# A nanobody against a Patescibacteria polymerase beta domain protein

Target, a polymerase beta domain protein from the Patescibacteria group, possibly one domain of the full chain: MVNDRQQILNLITSNKQAFSKFGASKIGLFGSFVRGEQTAESDVDLLVEFKPGLKNYRNLLGTAELAEGLVGRKVEIVTTESISPFIAPYIEKEVEYVQIA

Starting nanobody: QVQLQESGGGLVQAGGSLRLSCAASGRTSGIYAMGWFRKAPGKEREFVAAIFLNSGSAYYADSVKGRFAFSRDNAKNTVYLQMNSLKPEDTAVYYCVAFIYLPPADGTIEEEEYWGQGTQVTVSS

In silico complex, binder last:
């Protein structure tokens, strides 16, 4: 189970090929982990961009299951195309991206 | 399909406090975030605050940061916005909003937002 943002970023970076097979092009960490506000109970917030035509439920679920298996915590996934335009600017101020493909 | 019931608005003196409530009912399983927007006369609707329901990550507009705080009761599908140190500039109709992923009809992801009817907050000087 991960305890800080760098562990999450390292696990994503070390597993780019597996995320790419689900169609992810980049993955961003946001929320409590990126702010250093996480607790032992915190879920992990990920903002995922999918390649054109590959945003679908199977790929979203596969990405979430892979990420949860790597980090040992529940993962909340929101997509870059689907995040509310009212919330997105606040996330973009803090998000840390890993390029996948 | 999702119903939002706001409560907790009212009239308060500057420097006072109110707690807004928003309860979600109906098809709530796809809600990933809930938040508050406000509309004052002569102004556009503006973002106040939002919380991601599973992680608890909260975001606040700069004008309310440090004065407003979320809490939630997951057993009741309810979020609360504690509003302290209220100013006349906070006077507005406050709308609860829920951000939802809908079940896919063809394997694609559909996203929607549902808005409450609003609750009036009036801060007198």
């Amino acid at each position: 189970m991960v305890n800080d943002r760098q562990q999450i970023l390292n696990l994503i970076t070390s597993n780019k090929q597996a995320f790419s097979k689900f169609g992810a092009s980049k993955i961003g960490l946001f929320g409590s982990f990126v702010r250093g506000e996480q607790t032992a109970e915190s879920d992990v917030d990920l903002l995922v961009e999918f390649k054109p035509g590959l945003k679908n439920y199977r790929n979203l679920l596969g990405t979430a299951e892979l990420a949860e298996g790597l980090v040992g915590r529940k993962v909340e996934i929101v997509t870059t195309e689907s995040i509310s335009p009212f919330i997105a600017p606040y996330i973009e101020k803090e998000v840390e991206y890993v390029q996948i493909a | 399909q999702v119903q939002l019931q706001e409560s907790g608005g009212g009239l308060v003196q500057a420097g006072g406090s109110l707690r807004l409530s928003c309860a979600a009912s109906g098809r709530t399983s796809g809600i990933y975030a809930m938040g508050w927007f406000r509309k004052a006369p002569g102004k556009e609707r503006e973002f106040v605050a939002a919380i991601f329901l599973n992680s608890g990550s909260a975001y606040y507009a700069d004008s309310v940061k440090g004065r407003f705080a979320f809490s939630r009761d997951n057993a009741k599908n309810t979020v609360y916005l504690q509003m302290n140190s209220l100013k006349p500039e906070d006077t507005a109709v406050y709308y609860c909003v829920a951000f939802i992923y809908l079940p896919p009809a063809d394997g694609t992801i559909e996203e929607e937002e549902y808005w409450g009817q609003g609750t009036q907050v009036t801060v007198s000087s």

In the starting model, CDR2 lay across target D43, D45 and E76 and a hydrophobic patch that included target F30, V78 and I91. CDR1 met target V78, CDR3 reached target K55, Y57 and S82, and framework phenylalanines covered target F86 and Y90. Every structure and binding outcome here was computed by a model, and none was measured.

Numbering is sequential along each chain and follows no antibody scheme. Residues belong to the nanobody unless marked as the target's. Each design was compared with its parent, the best design up to that point.

## CDR2 and the flanking loops

It would seem that F52Y/S55Y/Y59L left predicted affinity far lower. In the parent, F52 filled the hydrophobic patch, S55 hydrogen-bonded to target D45, and Y59 to target E94. The variant could not be placed reliably on the target, so its contacts offered no explanation.

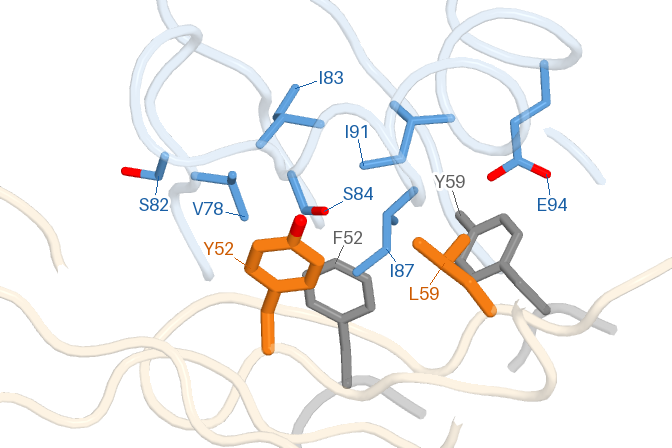
F52Y and Y59L near target V78, I91 and E94, with old side chains gray, new ones orange and target residues blue. Dashes in these pictures mark polar contacts in a single prediction; the discussion ignores those that don't recur across predictions.

For S57T/I109L, the computed verdict was stabilizing, and this design became the parent. T57 kept the hydrogen bond to target D45 and traded one to the backbone of target S32 for packing against target G31, plausibly through its added methyl group. L109 stayed against target Y57 and L60 while shifting from target N56 to K55. Either replacement could have supplied the gain.

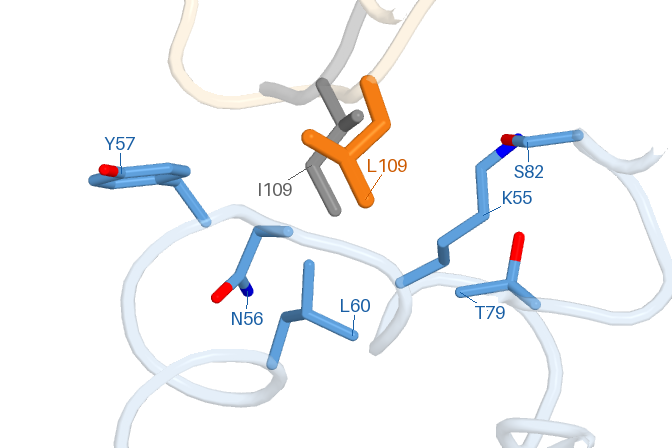
I109L beside target K55, N56, Y57 and L60.

With Y32F/N54K/P104L, predicted binding improved, and all three replacements were carried forward. N54 had hydrogen-bonded to target E76. The longer K54 lay along target K74, V75 and E76, hydrogen-bonded to that stretch, and reached target E68 in a salt bridge. F32 stayed on target V78 but gave up the tyrosine's bonds to the target backbone, while position 104 made no lasting contact. The lysine seemed the likeliest contributor, though it was not tested alone.

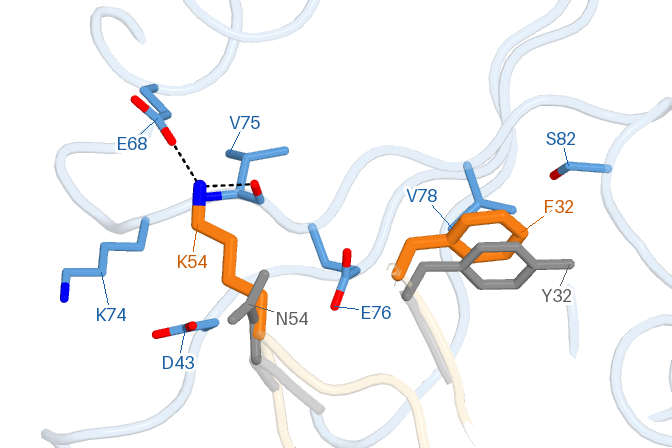
N54K and Y32F with target E68, E76 and V78.

L53T/T108M/E111D appeared to leave modelled affinity about where it was, and the parent was retained. D111 preserved the salt bridge to target K55, drew away from the like charge of target E81, and hydrogen-bonded to target S82 in place of T79. M108 reached target G53, while position 53 still only grazed target E76.

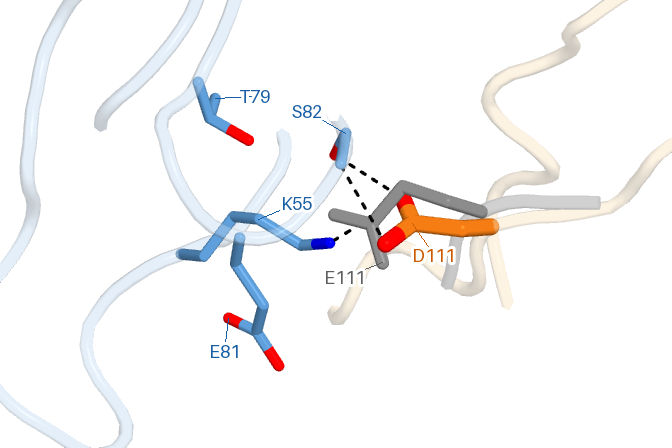
E111D among target K55, T79, E81 and S82.

## The aromatic contacts and the acidic strands

F32A/S55G/Y59W was predicted to be strongly destabilizing for binding. No dependable structure emerged, but the replacements removed the ring lying on target V78 and the hydroxyls bonded to target D45 and E94. Any of these losses could have mattered.

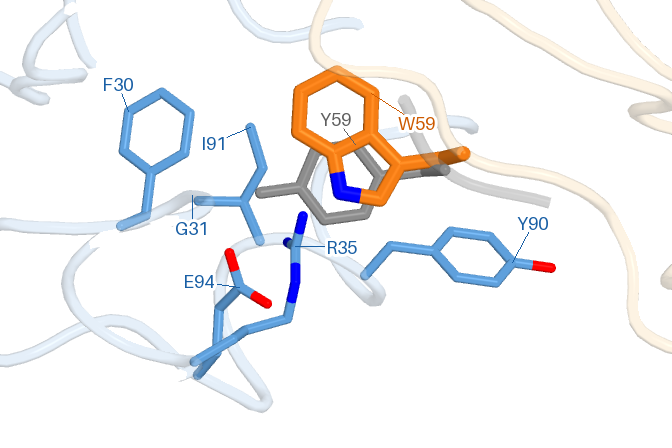
Y59W near target F30, Y90, I91 and E94.

With F32M/S55R/Y59W, computed binding was also greatly weakened relative to the parent, and the complex was again uncertain. Arginine might seem a natural partner for target D45, but it needs far more room than serine. Its effect could not be separated from those of the other replacements.

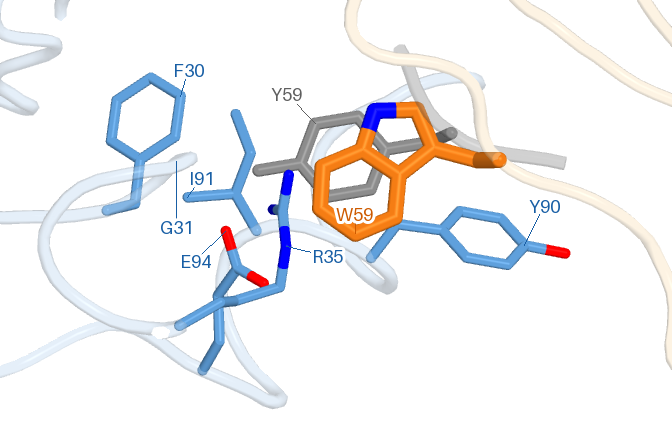
Y59W with target G31, R35, Y90 and E94.

## The salt bridges

K54S/T108M/E111P left expected affinity much lower. S54 found a hydrogen bond to target D43 but could not bridge to target E68, and P111 touched target S82 without pairing with target K55. Since M108 had already appeared in a neutral design, the lost salt bridges were the more plausible cause.

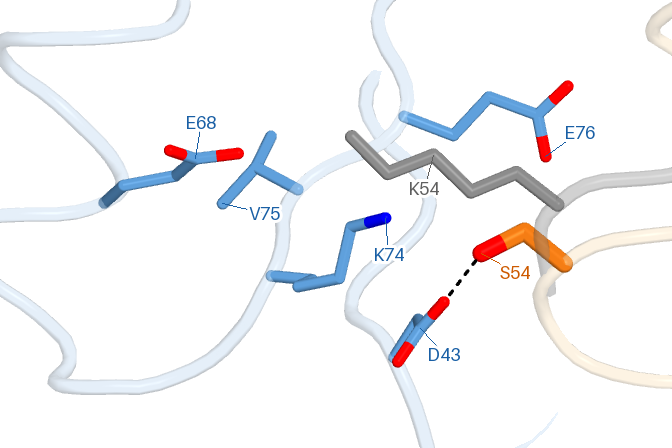
K54S near target D43, E68 and E76.

The modelled verdict on A50G/L53E/E111R was strongly destabilizing. R111 lost the salt bridge and put a positive charge where a carboxylate had faced target K55. G50 gave up packing on target I87, as did F99, and E53 brought a possibly unwelcome negative charge to the edge of target E76.

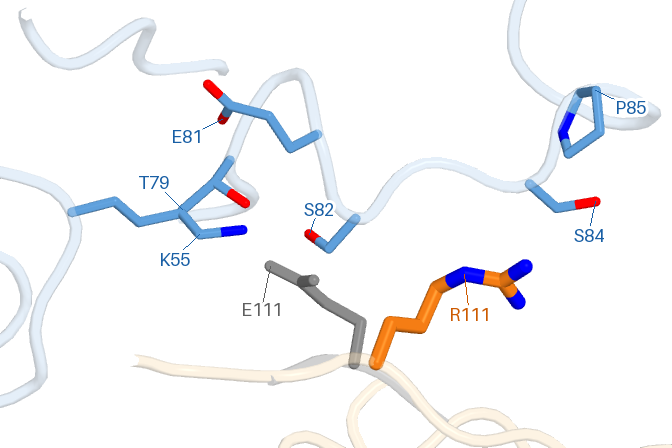
E111R beside target K55, E81 and S82.

## The hydrophobic patch and its polar border

With F52N/S55K/G107H, predicted binding fell far below the parent's, and no trustworthy arrangement was found. F52 had rested on target F30, V78, I83 and I91, a surface that a small polar asparagine would probably cover poorly. The other replacements added bulk where S55 had bonded to target D45 and G107 to the backbone of target Y57.

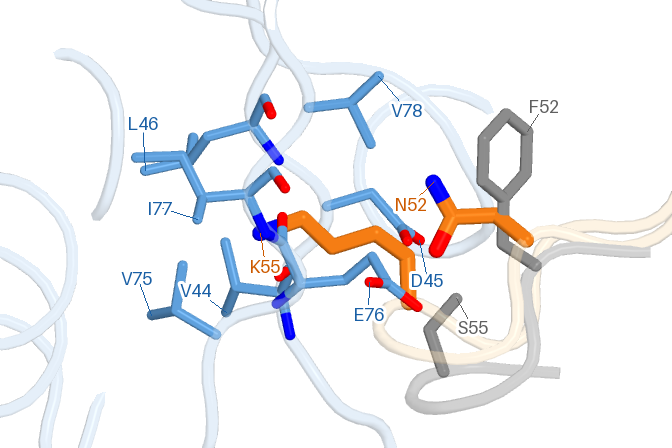
S55K and F52N laid onto the parent's pose, near target D45, E76 and V78.

It would seem that F32K/Y59E/P103D lowered computed affinity sharply. Charges replaced rings that had lain against target V78, Y90 and Y57, respectively. Glutamate at 59 might also have repelled target E94, although the variant's geometry was too uncertain to show this.

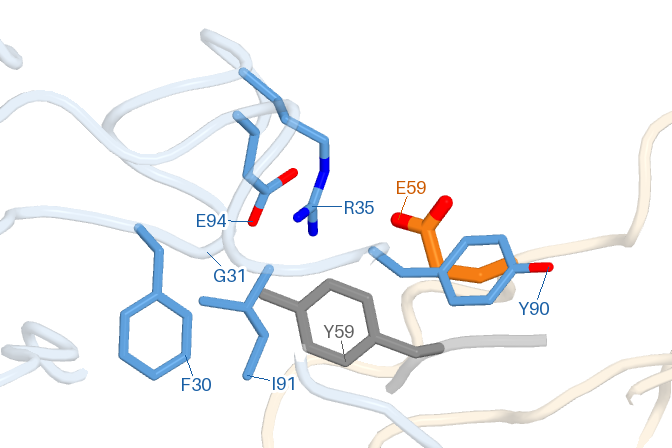
Y59E near target Y90, I91 and E94.

F32L/S55I/E111L was judged strongly destabilizing by the model, which did not settle on a binding mode. Aliphatic side chains could reproduce neither the hydrogen bond from S55 to target D45 nor the salt bridge from E111 to target K55, suggesting that hydrophobicity was a poor substitute there.

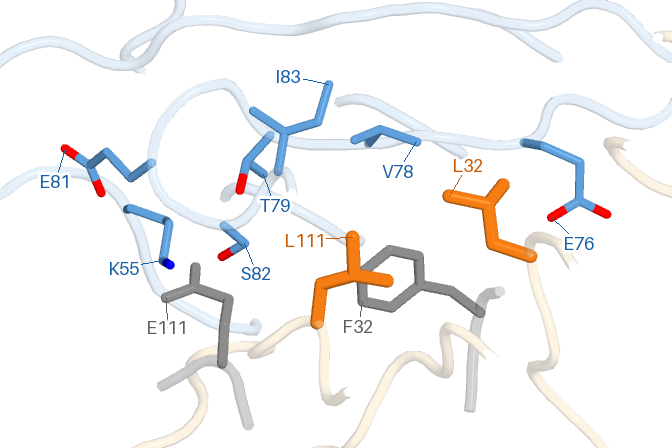
E111L and F32L with target K55, V78 and S82.

With S55A/F99L/G107L, expected binding was greatly weakened. A55 kept its backbone bond to target E76 but lost the bond to target D45. L99 merely brushed target S82, whereas the phenylalanine had covered target S84 and I87. L107 maintained the backbone pairing with target Y57, so the first two replacements seemed more likely responsible.

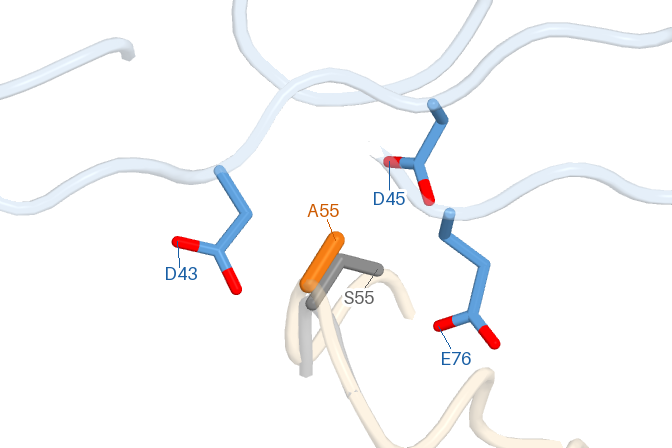
S55A beside target D43, D45 and E76.

## The target helices and the CDR3 edge

Y59M/G107S/T108V left predicted affinity far lower. M59 still lay against target F30, Y90 and I91 but lost the hydrogen bond to target E94, suggesting that packing alone was insufficient. S107 kept the backbone bond to target Y57, and V108 made no persistent contact. A new salt bridge from D62 to target K93 did not compensate.

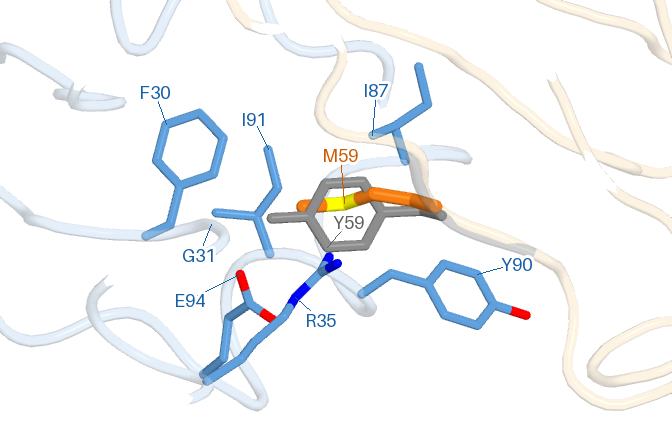
Y59M among target F30, Y90, I91 and E94.

For F32L/K54H/E111D, the computed verdict was destabilizing. H54 retained only packing on target E76, losing the bridge to target E68 and the hydrogen bonds along the strand. L32 still touched target V78, and D111 behaved as it had in the neutral design, which pointed toward the histidine without clearing the leucine.

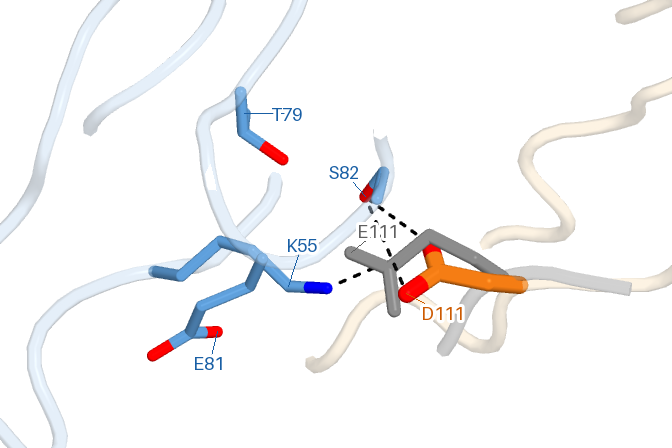
E111D near target K55, E81 and S82.

With Y59N/P103I/T108H, modelled binding was much weaker than the parent's. The short N59 scarcely reached target Y90, I91 and E94, all of which the tyrosine had engaged. I103 remained on target Y57 and H108 gained a bond to the backbone of target G53, so the loss probably centred on position 59.

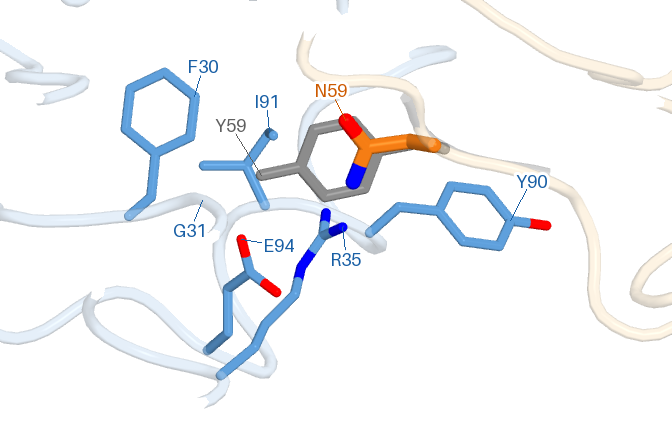
Y59N with target R35, Y90, I91 and E94.

S55N/L109I/E113R appeared to leave predicted affinity far lower. N55 still bonded to target D45 and E76, but neighbouring K54 lost packing on target K74 and V75, and A58 lost its backbone bond to target R35, perhaps because the loop shifted. I109 left target Y57 and gained a backbone bond to target K55, while position 113 remained peripheral. These changes only partly explained so large a drop.

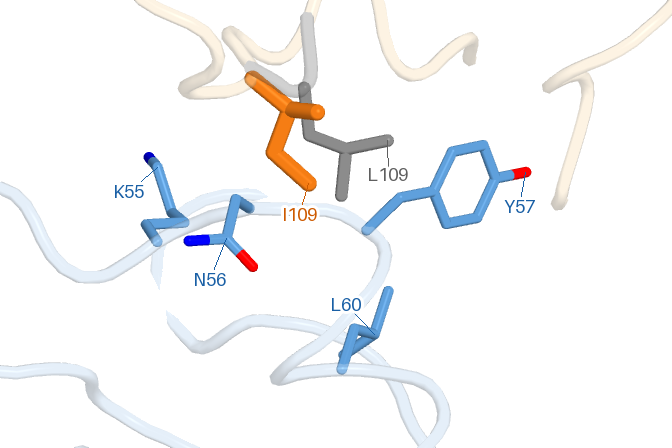
L109I beside target K55, N56, Y57 and L60.

A33L/I100V/E111D was predicted to be stabilizing, and the replacements were kept. L33 just reached target I87, where alanine had made no lasting contact, and position 100 stayed off the target. D111 again held target K55 and bonded to target S82 while avoiding target E81. Because it had done the same in a neutral design and a weaker one, the contacts did not explain the gain.

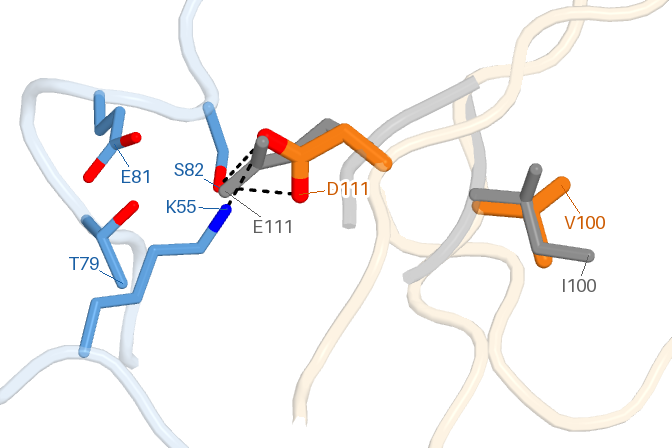
E111D and I100V with target K55, T79, E81 and S82.

## The interface as a whole

The best design combined Y32F/A33L/N54K/S57T/I100V/P104L/I109L/E111D. Its interface was modelled with confidence, and it was predicted to bind far better than the starting nanobody.

Its sequence: QVQLQESGGGLVQAGGSLRLSCAASGRTSGIFLMGWFRKAPGKEREFVAAIFLKSGTAYYADSVKGRFAFSRDNAKNTVYLQMNSLKPEDTAVYYCVAFVYLPLADGTLEDEEYWGQGTQVTVSS

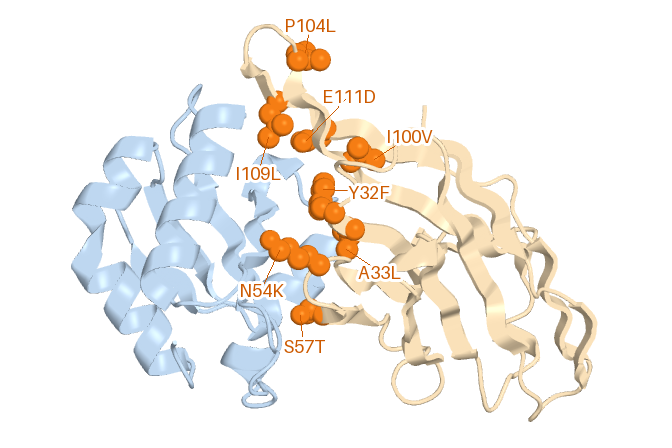
The whole complex, with the target pale blue, the nanobody pale orange and side chains that differ from the start as orange spheres.

Because replacements always came in groups, the preferences at single positions remain inferences. The predictions favored aromatic cover for the target's hydrophobic surface, with F52 at its centre and F32 and F99 alongside. At 59 they favored tyrosine, which both packed against the helix and hydrogen-bonded to target E94. Target D45 was best served by small hydroxyl side chains, serine at 55 and threonine at 57.

Around this core, the predictions favored complementary charges: a long lysine at 54 for target E68, and aspartate or glutamate at 111 for target K55. The best design also held target Y57 through P103, L109 and the backbone of G107. The changes to avoid were charges in place of the packing rings, loss of either salt bridge, and replacement of S55 or Y59, which accompanied far weaker predicted binding every time it was tried.